Fitting an antibody to a Thioalkalivibrio antitoxin

How can a binder cover a surface where acidic and basic side chains sit among hydrophobic ones? Burying nonpolar groups is favorable, but a charge stripped of water needs a partner in return. That is the problem posed by the helices and loops of this MbcA/ParS/Xre antitoxin family protein from Thioalkalivibrio.

The target sequence: MAEQNEIEVRVARIREKAAVIFEDPEKAEHWMRARNRVLEAAPIDLLDSDEGAEMVETVLHRIEHGVFS

The starting antibody Fv: VH: QVQLVQSGAEVKKPGASVKVSCKASGYTFTNSVTSWVRQAPGQGIEWMGWIHSEDGDTNYAQKVQGRVTMTTDRSTSTAYMDLRSLRSDDTAVYYCARKGLVYNSNGKPLQVSEVWGQGTTVTVSS VL: DVVMTQSPLSLPVTLGQPASISCRSSQSLLNRYGDTRLNWFQQRPGQSPRRLIYKASNRASGVPDRFSGSGSGTDFTLKISRVEAEDVGFYYCMQDLQAPATFGGGTKVEIK

Structure prediction before any mutation:
Amino acid sequence: MAEQNEIEVRVARIREKAAVIFEDPEKAEHWMRARNRVLEAAPIDLLDSDEGAEMVETVLHRIEHGVFS
Amino acid sequence: QVQLVQSGAEVKKPGASVKVSCKASGYTFTNSVTSWVRQAPGQGIEWMGWIHSEDGDTNYAQKVQGRVTMTTDRSTSTAYMDLRSLRSDDTAVYYCARKGLVYNSNGKPLQVSEVWGQGTTVTVSS
Amino acid sequence: DVVMTQSPLSLPVTLGQPASISCRSSQSLLNRYGDTRLNWFQQRPGQSPRRLIYKASNRASGVPDRFSGSGSGTDFTLKISRVEAEDVGFYYCMQDLQAPATFGGGTKVEIK
Repeated sequence: MAEQNEIEVRVARIREKAAVIFEDPEKAEHWMRARNRVLEAAPIDLLDSDEGAEMVETVLHRIEHGVFS
Repeated sequence: QVQLVQSGAEVKKPGASVKVSCKASGYTFTNSVTSWVRQAPGQGIEWMGWIHSEDGDTNYAQKVQGRVTMTTDRSTSTAYMDLRSLRSDDTAVYYCARKGLVYNSNGKPLQVSEVWGQGTTVTVSS
Repeated sequence: DVVMTQSPLSLPVTLGQPASISCRSSQSLLNRYGDTRLNWFQQRPGQSPRRLIYKASNRASGVPDRFSGSGSGTDFTLKISRVEAEDVGFYYCMQDLQAPATFGGGTKVEIK
């Protein structure tokens, strides 16, 4: 109950972060749901744990810094 | 609506330090990047660096050569830029900038907007 | 670092006429996600910069439709279809493909 609400808040926060980074909410949503090779999962499927969320945020950081391509 | 308010003008002597603040309202810092730029009198815009509010990750321009530290305080939604060992060619207006989302009436993001602070004049003179 | 070169440095314009500013980058600004990471900023006298265009051709919120951006790869153009008095000021291109972000040298637009 409380854990599921916290996951929902986290998903919303990460979705917004991606939207800002891509400057495109629709592209961000697609990215969240598509299997990512580095993560070996869709980003949205990793957000039910602190460790998965950290992995997703690390990938977003690298996209923003232009390190990954 | 998002607004960035910067700290007031500073007059410093060479060798001193300055810490400019940039407070955000109407939007949380949790998912944002604050960029800092400066503009010397009569000159163009020079990027100084950025800081990510969530993890404190930074990137600094080579021209400030380890003289700058950027930090955030998430509890006050404030970003800081600390520039040390000031010299006369650090005289400039310093700006912070942040990207944020524009939402429709249903709370869904429509597009990204970029918000700038009003600028902070730093004068370095003997 | 990506070098951004603007031309002209000074652009005297007649009210109601079109204006065009060029920006060239030292490397392609296209990222892996299909976005061209080129921005245009306006700075009116005494004001903070304001973003006009992002990702080469997208107008930012609240920017009049007389402003348009075009180009790809390394060559970019900002156009003002009908210059108004309030368009006086400096214009800058900027790349955010990779850190450090870099600005062009600026173009001063003034009414002649």

None of these binders has been made or tested, and all structures and binding effects are predictions. Binder residues are marked heavy or light; unmarked ones belong to the target. Numbering runs sequentially along each chain, not by an antibody scheme. Each round modifies the parent, the best design so far.

Does light N39R outperform the parent? No, it is predicted to bind less well. The asparagine in CDR-L1 only grazes E23, a target loop glutamate, while arginine forms a salt bridge with it. But heavy K99, light R37 and light R51 already pair with E23, so another cation may add little. Heavy E114 also ends up near that like charge, and heavy N31 loses its hydrogen bond to the R13 backbone.

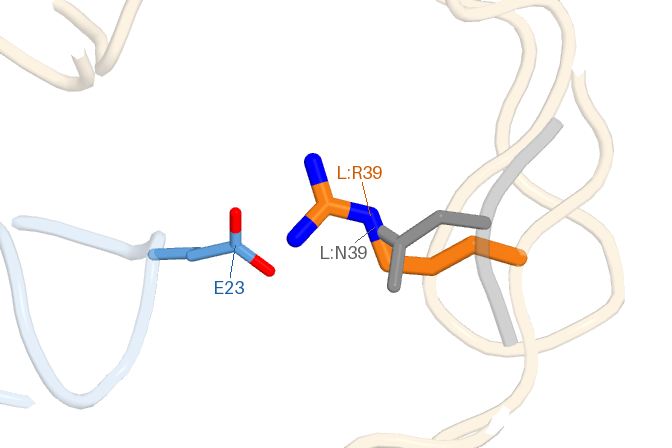
Light N39R beside E23, with the old side chain gray, the new one orange and the target blue. In every panel, a dashed line is a polar contact in that particular model; the discussion ignores those that don't recur across predictions.

Would heavy L110T + light D96P + light L97F compromise the binder's hold? Yes, the predicted hold loosens. Threonine, like leucine, merely brushes P25. In CDR-L3, proline removes a negative charge near E23, and phenylalanine rests against S69 while making a backbone hydrogen bond with G66. Against these apparent gains, light R37 loses its salt bridge to E23 and heavy N31 trades its bond to R13 for one to E16. No single substitution can be blamed.

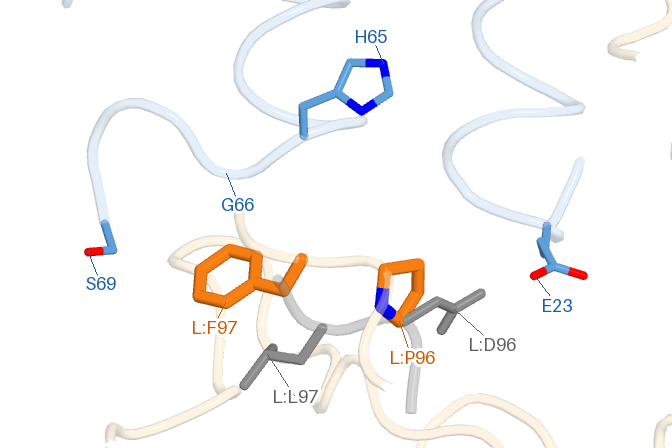
Light L97F and light D96P with E23, H65, G66 and S69.

How would heavy L101F change the interaction? It is predicted to weaken it greatly. This CDR-H3 leucine nestles against E16, A19 and V20 on a target helix. The variant has no reliable modelled placement, so it is only an inference that a broad, rigid ring fits this spot poorly.

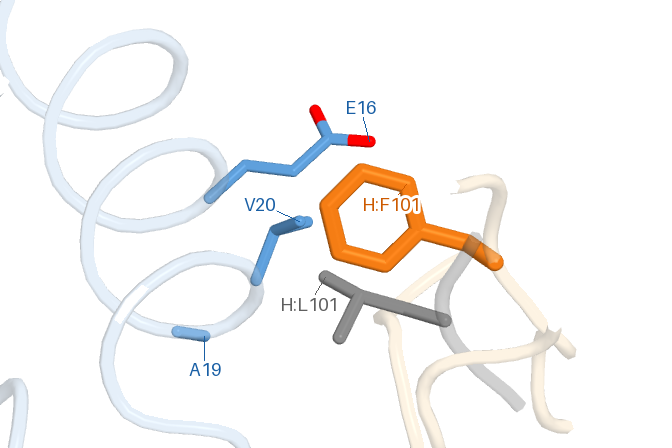
Heavy L101F with E16, A19 and V20.

Is heavy H52Y + heavy Y103G + light Y54R affinity-enhancing, affinity-reducing or neutral? Affinity-reducing, by prediction. In CDR-H2, tyrosine still touches K17 but gives up histidine's hydrogen bonds to K17 and H61. Glycine removes a CDR-H3 hydrogen bond to E16. The new framework arginine pairs with E23, but light R51 stops doing so, suggesting that several polar contacts are lost for a mere exchange of partners.

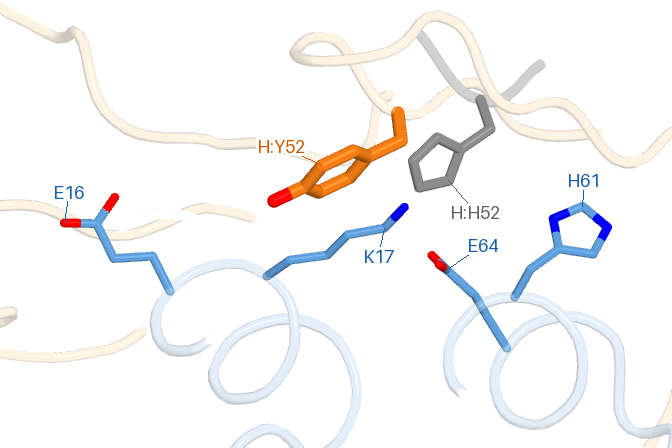
Heavy H52Y with E16, K17, H61 and E64.

Does heavy L101R improve on the parent? No, its computed binding is far worse. Where leucine covers E16, A19 and V20, arginine yields no trustworthy arrangement. E16 might seem an inviting partner, but A19 and V20 offer a charge nothing. Together with the phenylalanine result, this suggests a need for a moderately sized aliphatic side chain.

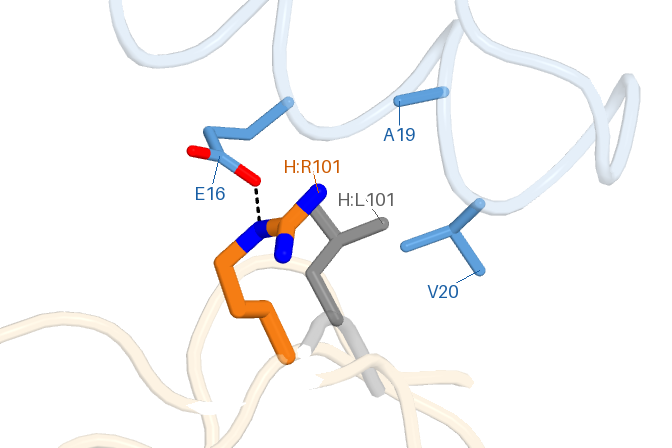
Heavy L101R with E16, A19 and V20.

Would heavy V33F + light K55D loosen the binder's grip? Yes, severely, according to the prediction. The CDR-H1 valine lies against E64, and the CDR-L2 lysine hydrogen-bonds to the backbone of F22 and E23. The new contacts are uncertain. Phenylalanine may crowd the helix, while aspartate cannot donate lysine's hydrogen bonds and may repel E23.

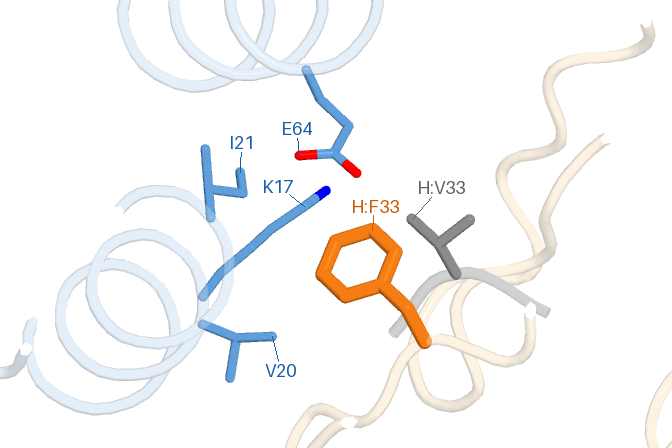
Heavy V33F with K17, V20, I21 and E64.

What would heavy P109E do to the interaction? It is expected to weaken it sharply. The CDR-H3 proline sits against P25, and the variant cannot be placed with confidence. Glutamate plausibly costs both a nonpolar contact and loop rigidity, while adding negative charge near an acidic stretch of target.

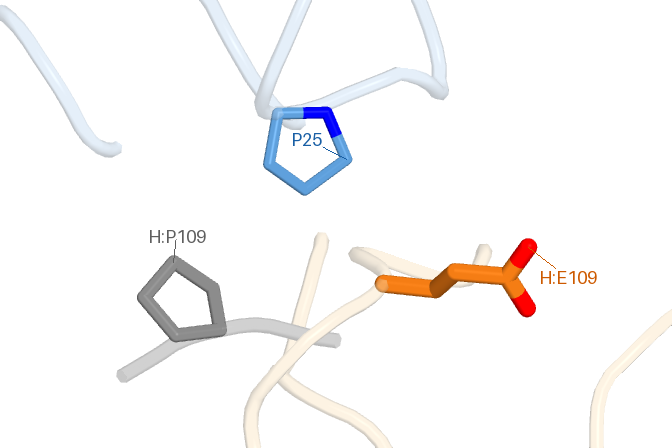
Heavy P109E with P25, the variant overlaid on the parent's pose.

Does heavy D57T raise affinity, lower it or leave it alone? It lowers predicted affinity. The CDR-H2 aspartate hydrogen-bonds to H61 and H65, whereas threonine only leans on them. Heavy W50 and heavy H52 also lose packing against E64 and K17, respectively. The small new contact apparently cannot repay these losses.

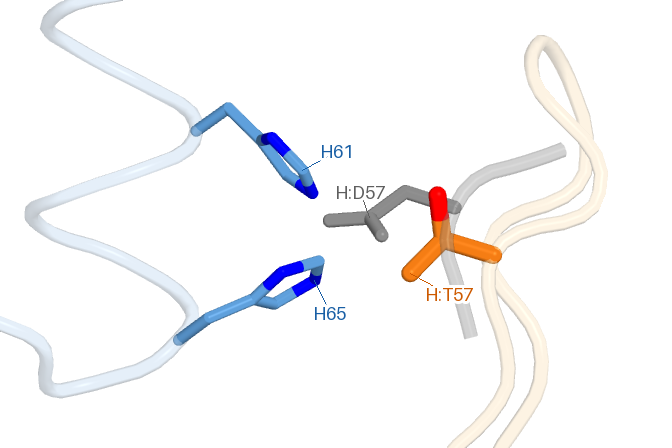
Heavy D57T with H61 and H65.

Does heavy Y27I + heavy L101N + light R32K beat the parent? No, it is predicted to underperform. Neither side chain at heavy 27 steadily touches the target. Asparagine replaces leucine's helix packing with a hydrogen bond to the E16 backbone. Lysine gives up arginine's contacts with S69 and sits near the like charge of R62. Losing the leucine is a likely cause given the earlier rounds, though it is not isolated here.

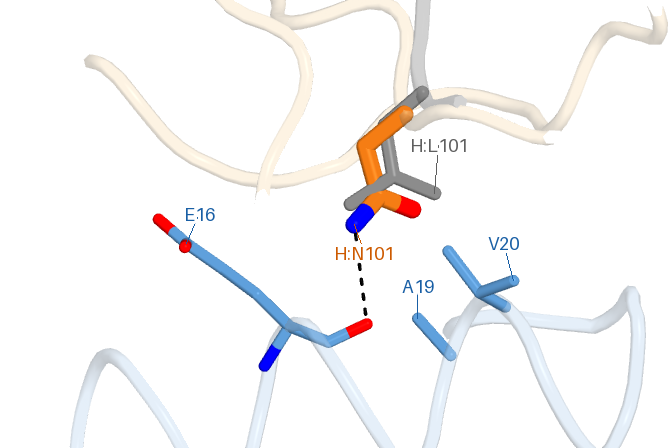
Heavy L101N with E16, A19 and V20.

Would heavy V112I + light R32S undermine the hold? Probably not; modelled binding stays about the same, and the parent is retained. Isoleucine in CDR-H3 keeps valine's contact with E23 and also reaches V20. Serine drops arginine's contacts with S69 and just skims F68. The effects may cancel, or both may be small.

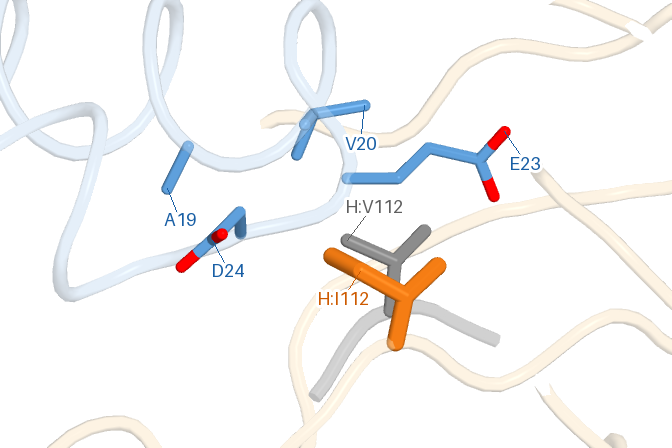
Heavy V112I with A19, V20, E23 and D24.

How would light Y33F + light A99V alter the interaction? The pair is predicted to strengthen it, and this variant becomes the parent. Phenylalanine preserves tyrosine's packing against F22 and I63 and its backbone hydrogen bond to K27. In CDR-L3, alanine scarcely reaches H65, but valine presses against it and gains a bond between their backbones, while heavy W50 gives up its packing there. Heavy N31 also engages E16, and heavy V33 meets V20. The contacts point toward valine, but neither substitution is tried alone.

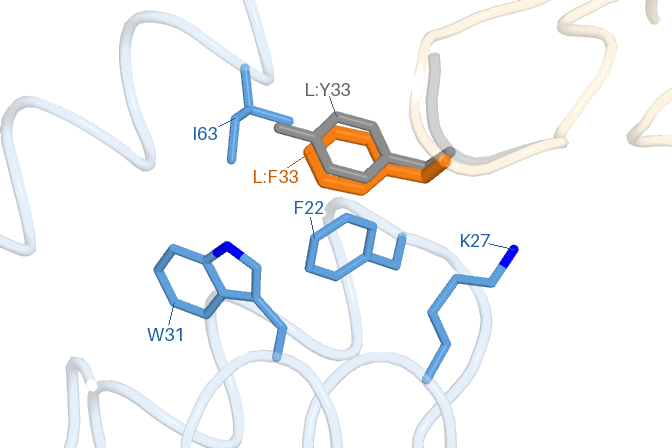
Light Y33F with F22, K27, W31 and I63.

Is heavy D55S helpful, harmful or neutral for affinity? Harmful, as computed. In the current parent, this CDR-H2 aspartate forms salt bridges with R13 and K17, despite lying near E57. Serine makes no lasting contact, and the binder shifts on the target. The salt bridges seem worth more than relief from the nearby acid.

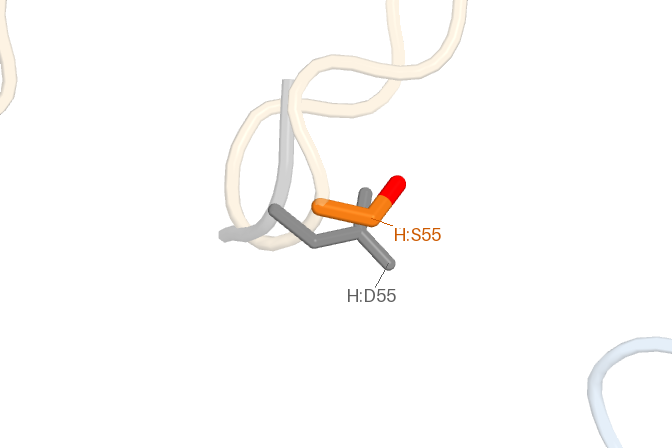
Heavy D55S, with the parent overlaid on the new pose and no target residue near enough to draw.

Does light F33M outperform the parent? Yes, its predicted binding is better, and it is carried forward. Methionine retains the contacts with F22 and I63 and the backbone bond to K27, and adds packing against K27 and W31. Its flexible chain probably follows this largely hydrophobic patch more closely than either aromatic ring.

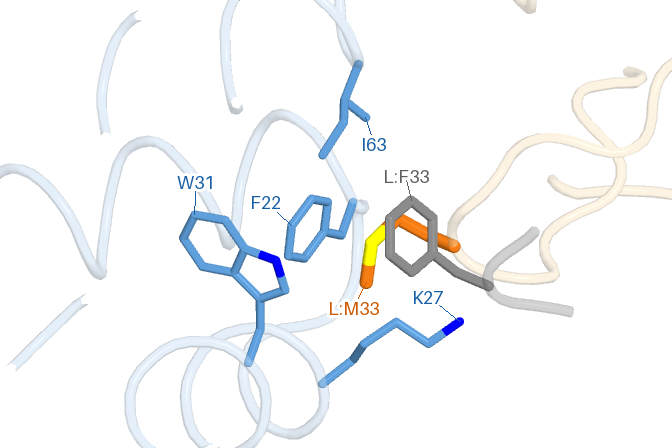
Light F33M with F22, K27, W31 and I63.

Would heavy D57Y + light R32E + light L97G compromise the hold? No, the hold is expected to tighten, and all three enter the parent. By now heavy D57 sits near the like charge of E64; tyrosine removes that charge and lies against H61. Its larger surface or the changed setting may distinguish it from the earlier threonine. Glutamate keeps arginine's contact with I63 but loses F68, and glycine, like leucine, hardly touches the target. Heavy V33 and heavy H52 gain packing against V20 and I21, respectively. The credit belongs to the combination.

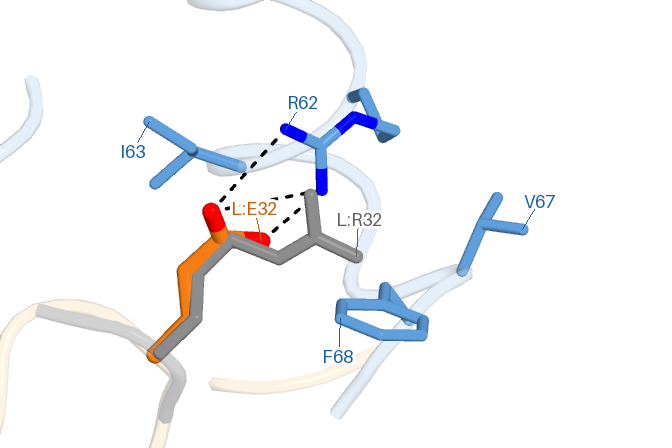
Light R32E with R62, I63, V67 and F68.

How would heavy K99E + light R37L affect the interaction? It is predicted to become much weaker. Both original side chains form salt bridges with E23, and the arginine also hydrogen-bonds to the I21 backbone. No dependable complex emerges, but removing two countercharges and introducing an acid probably makes E23 costly to bury.

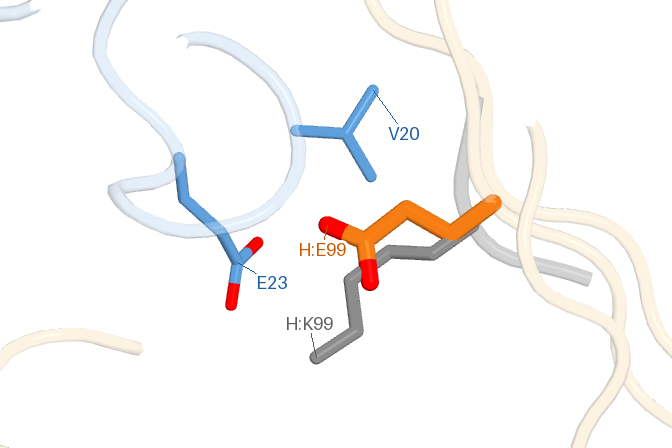
Heavy K99E with V20 and E23, the variant overlaid on the parent's pose.

Is light Q98E affinity-enhancing, affinity-reducing or neutral? Neutral in the prediction, so the parent stands. Either CDR-L3 side chain makes only glancing contact with H65 and G66, and the added charge presumably stays hydrated.

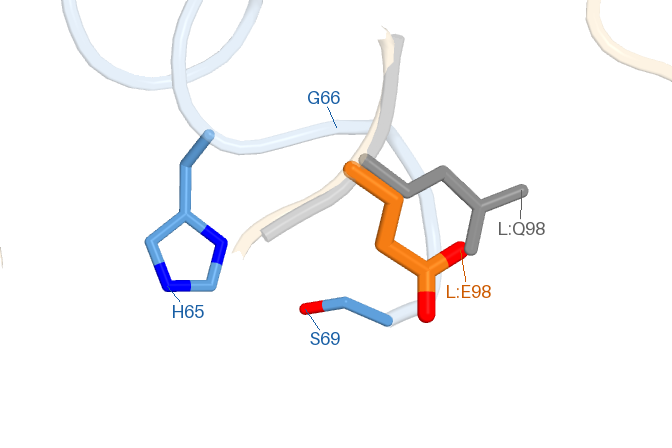
Light Q98E with H65, G66 and S69.

The best design overall carries heavy D57Y + light R32E + light Y33M + light L97G + light A99V. It is predicted to bind far better than the start, with a confidently modelled interface.

Its sequence: VH: QVQLVQSGAEVKKPGASVKVSCKASGYTFTNSVTSWVRQAPGQGIEWMGWIHSEDGYTNYAQKVQGRVTMTTDRSTSTAYMDLRSLRSDDTAVYYCARKGLVYNSNGKPLQVSEVWGQGTTVTVSS VL: DVVMTQSPLSLPVTLGQPASISCRSSQSLLNEMGDTRLNWFQQRPGQSPRRLIYKASNRASGVPDRFSGSGSGTDFTLKISRVEAEDVGFYYCMQDGQVPATFGGGTKVEIK

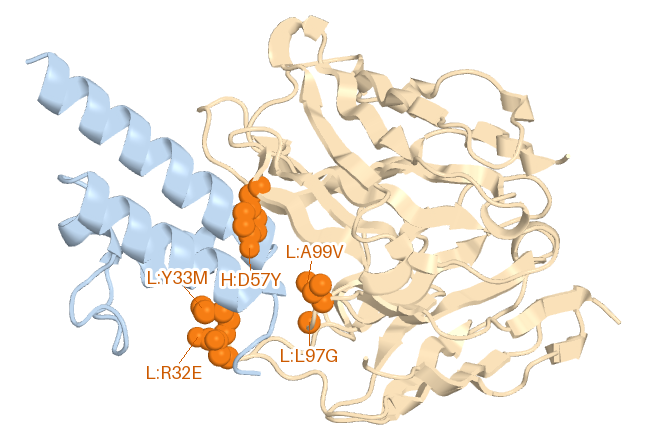
The final complex, with the target pale blue, the binder pale orange and side chains that differ from the start as orange spheres.

What, then, does this target want? The predictions favor basic side chains around E23: heavy K99, light R37 and light R51 for salt bridges, and light K55 for the adjoining backbone. They favor acids opposite the target's lysines, with heavy D55 facing K17 and light D35, never varied here, facing K27.

The favored nonpolar contacts are leucine at heavy 101 against A19 and V20, proline at heavy 109 against P25, and flexible methionine at light 33 among F22, W31 and I63. Valine at light 99 and tyrosine at heavy 57 cover H65 and H61, though their support comes only from combined substitutions.

The predictions argue against stripping cations from around E23 or crowding in more, putting a ring or a positive charge at heavy 101, placing an acid at heavy 109, and trading the CDR-H2 aspartates for small hydroxyl side chains.